Q: What surface does the binder cover? The target is a glycoside hydrolase family 5 domain-containing protein from Agaricomycetes incertae sedis.

Target: MDTHIYQMFSQSEVAYSDSQHIAAACAYSSTLSGFDLWLIVGEWTPAATDCAPYLNGRGIGSRYDGTYSGSTYVGSCTGLTGSASTFSDEYKTFLRQYWEAQAITFSSAAQGWLQWTWKTESADEWSYQAGLANGWIPQDPTDYLYPDICS

Starting nanobody: QVQLQESGGGLVQAGESLRLSCAASGGTSRLFDMGWFRQAPGKEREFVASIDVPVDLEYAMDFVKGRFTISRDNSKNTLYLQMNSLKPEDTAVYYCAADFFGFLSGYRDPYNYWGQGTQVTVSS

A: It covers a helical stretch and the neighboring strand and loops. CDR2 lies against target S12, Y16 and A24 to Y28, while CDR3 reaches target M1, T3, F9 and F35. Numbering is sequential along each chain, without an antibody scheme. All structures and outcomes here are computed, not measured.

Q: The first trial changes the binder from L to F at position 57 and Y to P at 107. What happens?

A: The pair ranks better and becomes the parent sequence. In CDR2, F57 keeps leucine's contacts with target Y16 and Q20 and adds S12, plausibly because a ring covers more surface. In CDR3, P107 only grazes target F9, where tyrosine packed.

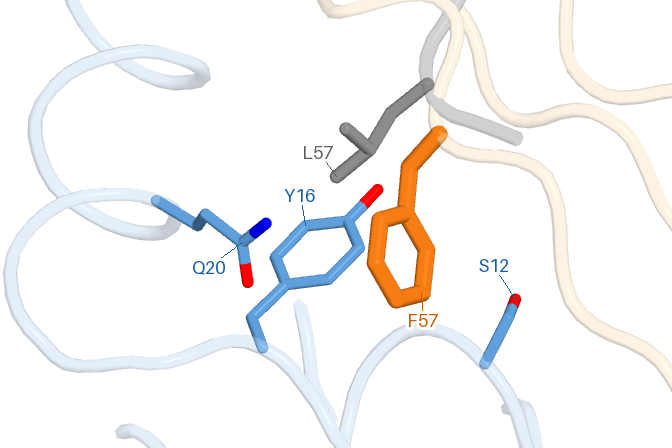
L to F at 57 beside target S12, Y16 and Q20, with the old side chain gray, the new orange and the target blue. Here and below, any dashes link polar atoms that lie close in one sampled model; the text counts only contacts that most of the models share.

Q: What about R to S at position 30 with G to Y at 102?

A: The ranking is essentially unchanged, so the parent sequence stays. Serine gives up arginine's CDR1 packing against target G34 and F35, and tyrosine, like glycine, hardly reaches the target.

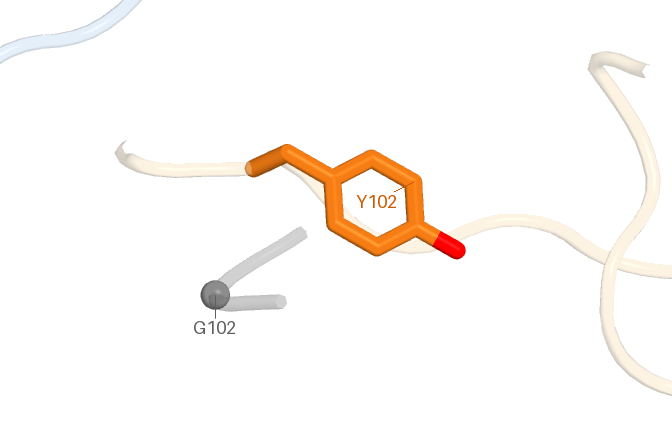
G to Y at 102, with no target residue near enough to draw.

Q: And D to W at position 52 with F to M at 101?

A: They perform about equally to the parent sequence in silico and are dropped. The pose shifts, and tryptophan trades hydrogen bonds to target S12 and Y16 for packing on A24, A27 and Y28. Methionine, also nonpolar, retains target I5, T31 and F35.

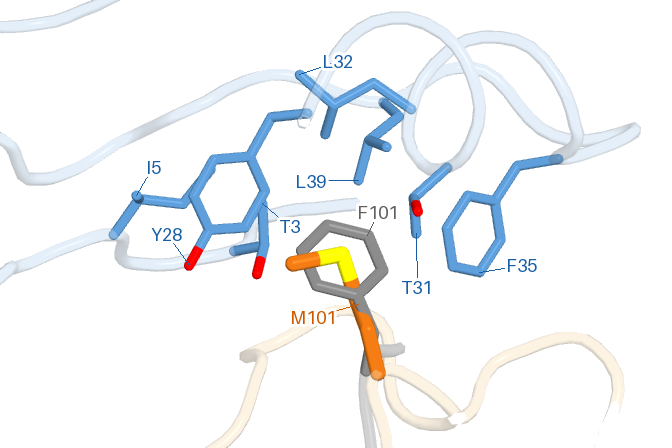
F to M at 101 among target T3, I5, Y28, T31, L32 and F35.

Q: How do G to T at position 102 and R to H at 108 fare?

A: Predicted affinity holds level, and neither is kept. T102 gains a backbone hydrogen bond to target T3, while H108 loses most of arginine's packing on target F9 and L55. The effects may cancel.

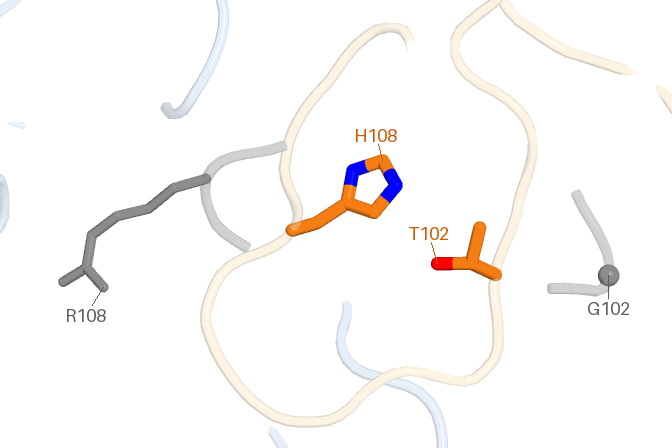
R to H at 108 and G to T at 102, with no target residue near enough to draw.

Q: What follows from P to L at position 54 and D to Y at 99?

A: This pair is predicted to stabilize the complex and is carried forward. Leucine covers target A24, A27 and Y28, as proline did, and neither residue at 99 makes steady contact. The gain may be indirect: binder F32 and V55 pack more widely, and binder D33 no longer sits near the like-charged target E13.

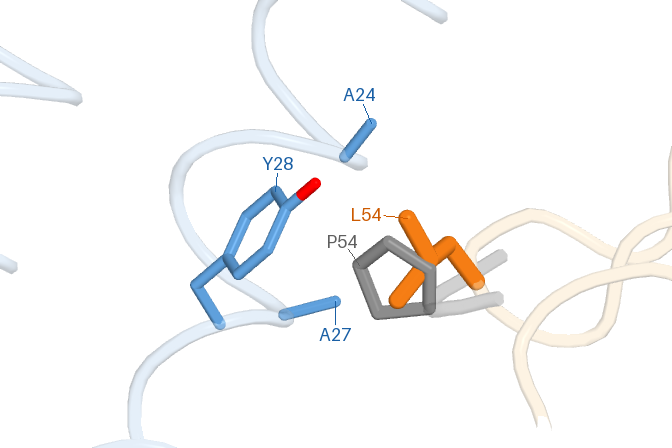
P to L at 54 against target A24, A27 and Y28.

Q: Suppose D to L at position 52 comes with R to H at 108?

A: That ranks far worse, and the parent sequence stands. L52 loses the hydrogen bond to target Y16, and binder L54 leaves target A24 and Y28. H108 preserves a backbone bond to target R63. Suspicion falls on leucine, although tryptophan's earlier tolerance suggests aspartate is not indispensable.

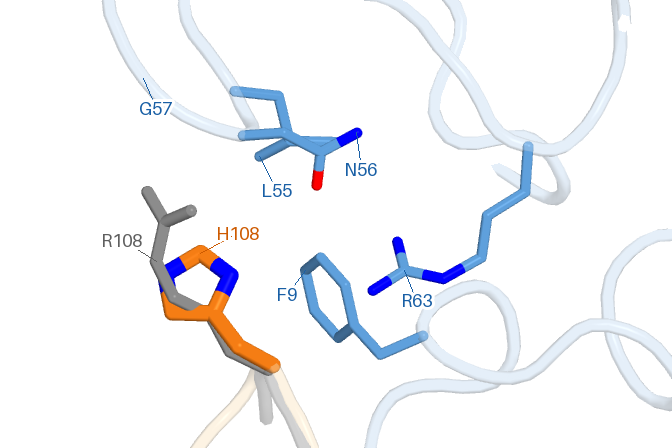
R to H at 108 near target F9, L55 and R63.

Q: What of L to F at position 54 and Y to H at 59?

A: They are expected to reduce affinity sharply and are discarded. The pose moves, F54 retains only target A27, and H59 loses tyrosine's packing on target S12 and A15. The ring at 54 may be too bulky, or histidine too small and polar.

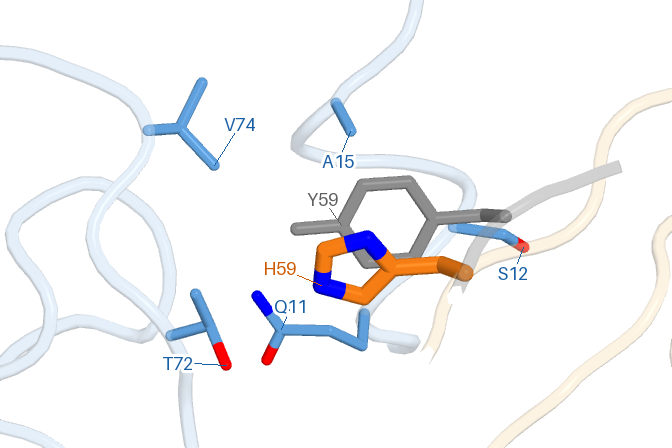
Y to H at 59 near target Q11, S12, A15 and T72.

Q: How about G to T at position 102 with F to L at 103?

A: This version outperforms the parent sequence in silico and replaces it. L103 keeps target M1, F35 and L39, adds T3 and L37, and takes over the backbone bond to T3 from residue 102. Branched leucine probably fits this nonpolar patch well, though threonine may contribute.

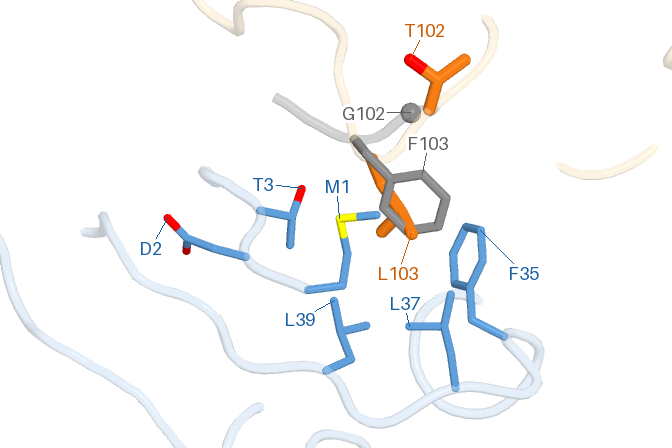
F to L at 103 and G to T at 102 beside target M1, T3, F35, L37 and L39.

Q: What do F to D at position 101 and P to W at 107 do?

A: They are predicted to destabilize the complex greatly, so both are dropped. Aspartate abandons phenylalanine's packing on target Y28 and F35 and scarcely meets T31; charge likely suits this greasy site poorly. Tryptophan keeps target F9 but loses Y6.

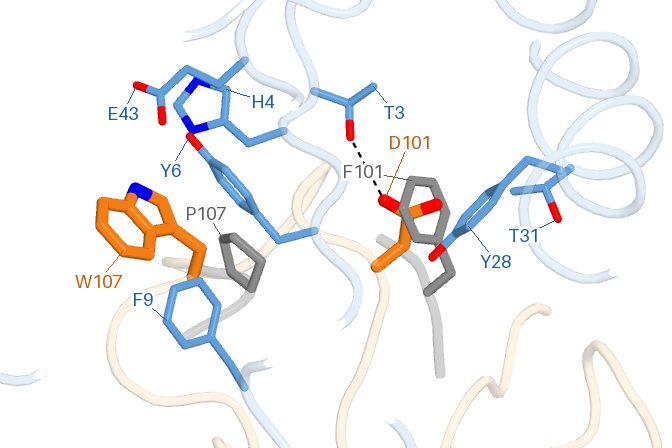
F to D at 101 and P to W at 107, with target Y6, F9, Y28 and T31.

Q: And F to L at position 57 with L to M at 103?

A: The design ranks much lower and is set aside. Of target S12, A15, Y16 and Q20, L57 holds only Y16. M103 loses target T3, L37 and L39. Both remain hydrophobic, so shape seems to matter too.

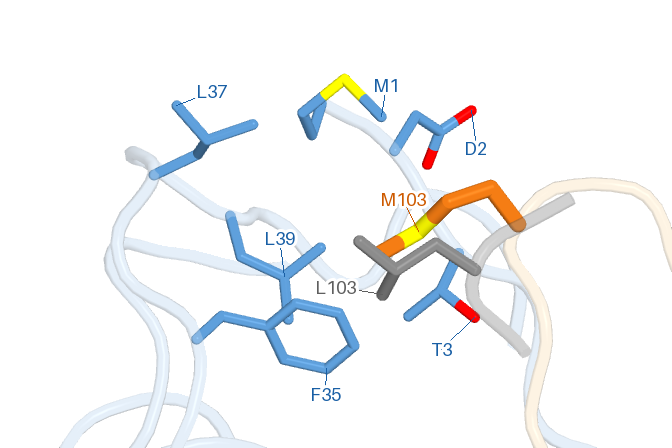
L to M at 103 near target M1, T3, F35, L37 and L39.

Q: What comes of D to P at position 33 and F to Y at 57?

A: The pair underperforms badly in silico, leaving the parent sequence in place. Proline removes a hydrogen bond to target S12 and may distort CDR1. Tyrosine touches the same residues as phenylalanine, so contacts reveal no cost for its hydroxyl.

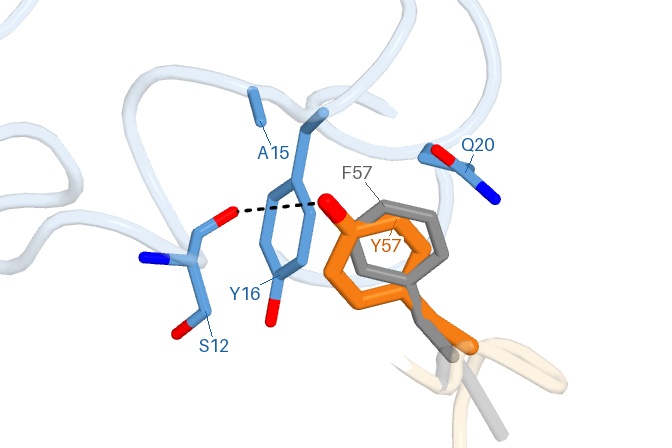
F to Y at 57 against target S12, A15, Y16 and Q20.

Q: What about Y to R at position 59 with P to E at 107?

A: This ranks worse and is not kept. Arginine bonds to the backbone of target Q11 but loses tyrosine's packing on S12. Glutamate only brushes target F9, whereas proline packed on Y6 and F9. Charges may be poor substitutes for these rings.

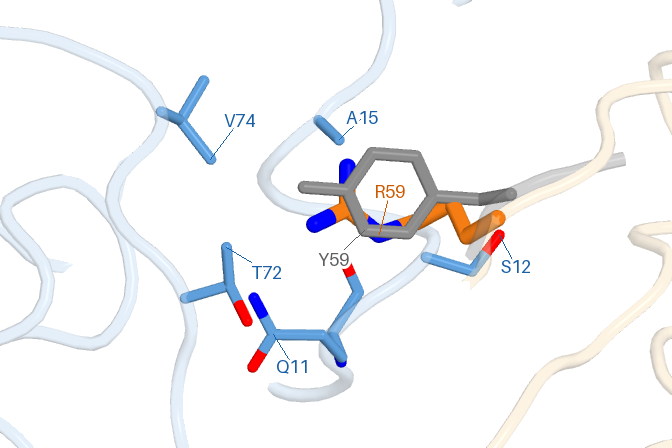
Y to R at 59 near target Q11, S12 and A15.

Q: How do F to I at position 32 and F to L at 101 compare?

A: They are expected to enhance affinity and join the parent sequence. I32 retains target Y28 and T31, as does L101, which exchanges target F35 for I5. The backbone bond to target T3 passes to binder T102. Two smaller side chains may share this patch more comfortably than two rings.

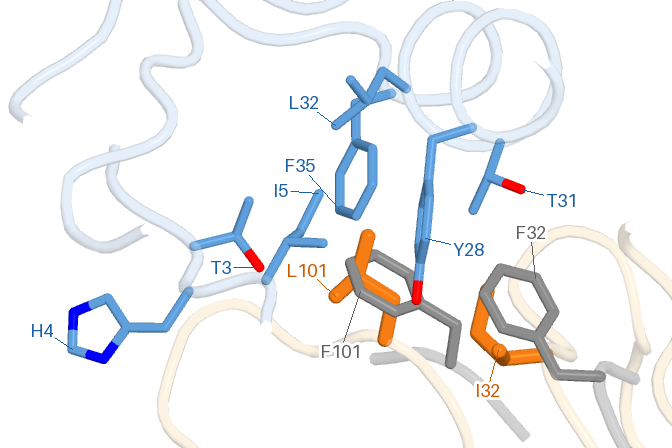
F to L at 101 and F to I at 32 around target I5, Y28, T31 and F35.

Q: And L to M at position 31 with E to P at 58?

A: The ranking barely moves, and the parent sequence remains. Neither position contacts the target steadily, before or after.

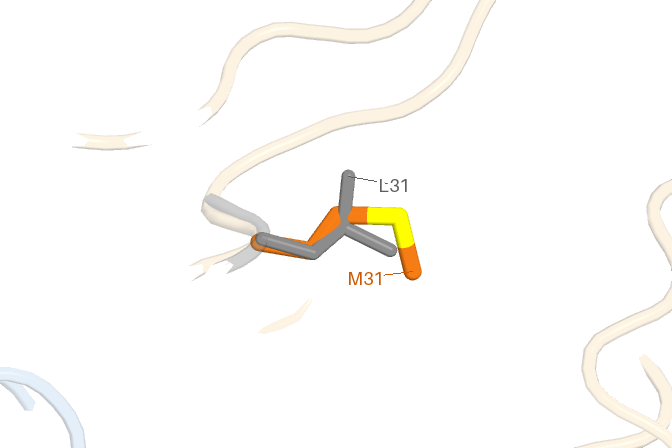
L to M at 31, with no target residue near enough to draw.

Q: What happens with L to K at position 101 and T to N at 102?

A: The pair ranks far lower and is dropped. Lysine bonds to the backbone of target H4 but loses I5 and Y28, while asparagine forfeits the bond to target T3. As with aspartate, charge at 101 appears to cost nonpolar packing.

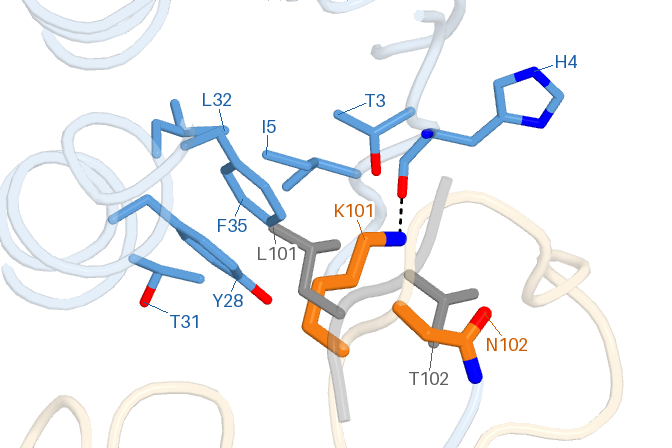
L to K at 101 and T to N at 102 near target T3, H4, I5 and Y28.

Q: Which design is best overall?

A: The one from the thirteenth trial, which ranks far better than the start. Its replacements leave I32, L54, F57, Y99, L101, T102, L103 and P107, and its predicted interface is confident.

Sequence: QVQLQESGGGLVQAGESLRLSCAASGGTSRLIDMGWFRQAPGKEREFVASIDVLVDFEYAMDFVKGRFTISRDNSKNTLYLQMNSLKPEDTAVYYCAAYFLTLLSGPRDPYNYWGQGTQVTVSS

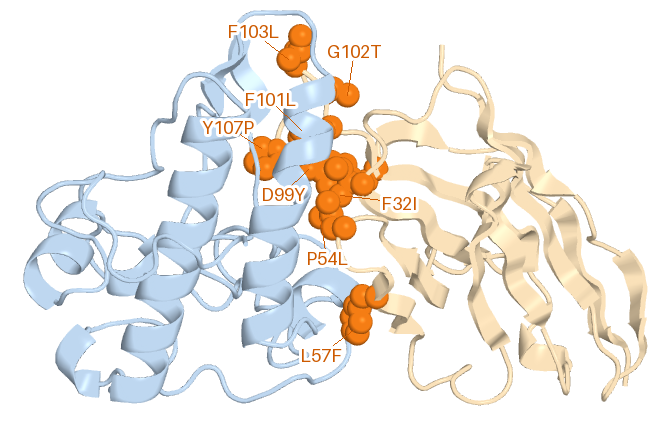
The final complex, with the target pale blue, the binder pale orange and changed side chains as orange spheres.

Q: What does this target want from a binder?

A: The predictions favor rings at binder positions 57 and 59, phenylalanine against target Y16 and Q20 and tyrosine against Q11 to A15. They favor branched nonpolar side chains at 32, 54 and 101 around target Y28, and leucine at 103 against target M1 and F35. Binder S50, D52 and the backbone of T102 supply hydrogen bonds to target S12, Y16 and T3, respectively.

They disfavor charge at 101, leucine at 52, phenylalanine at 54, histidine or arginine at 59 and proline at 33. Because every replacement comes paired with another, these preferences for single positions remain inferences.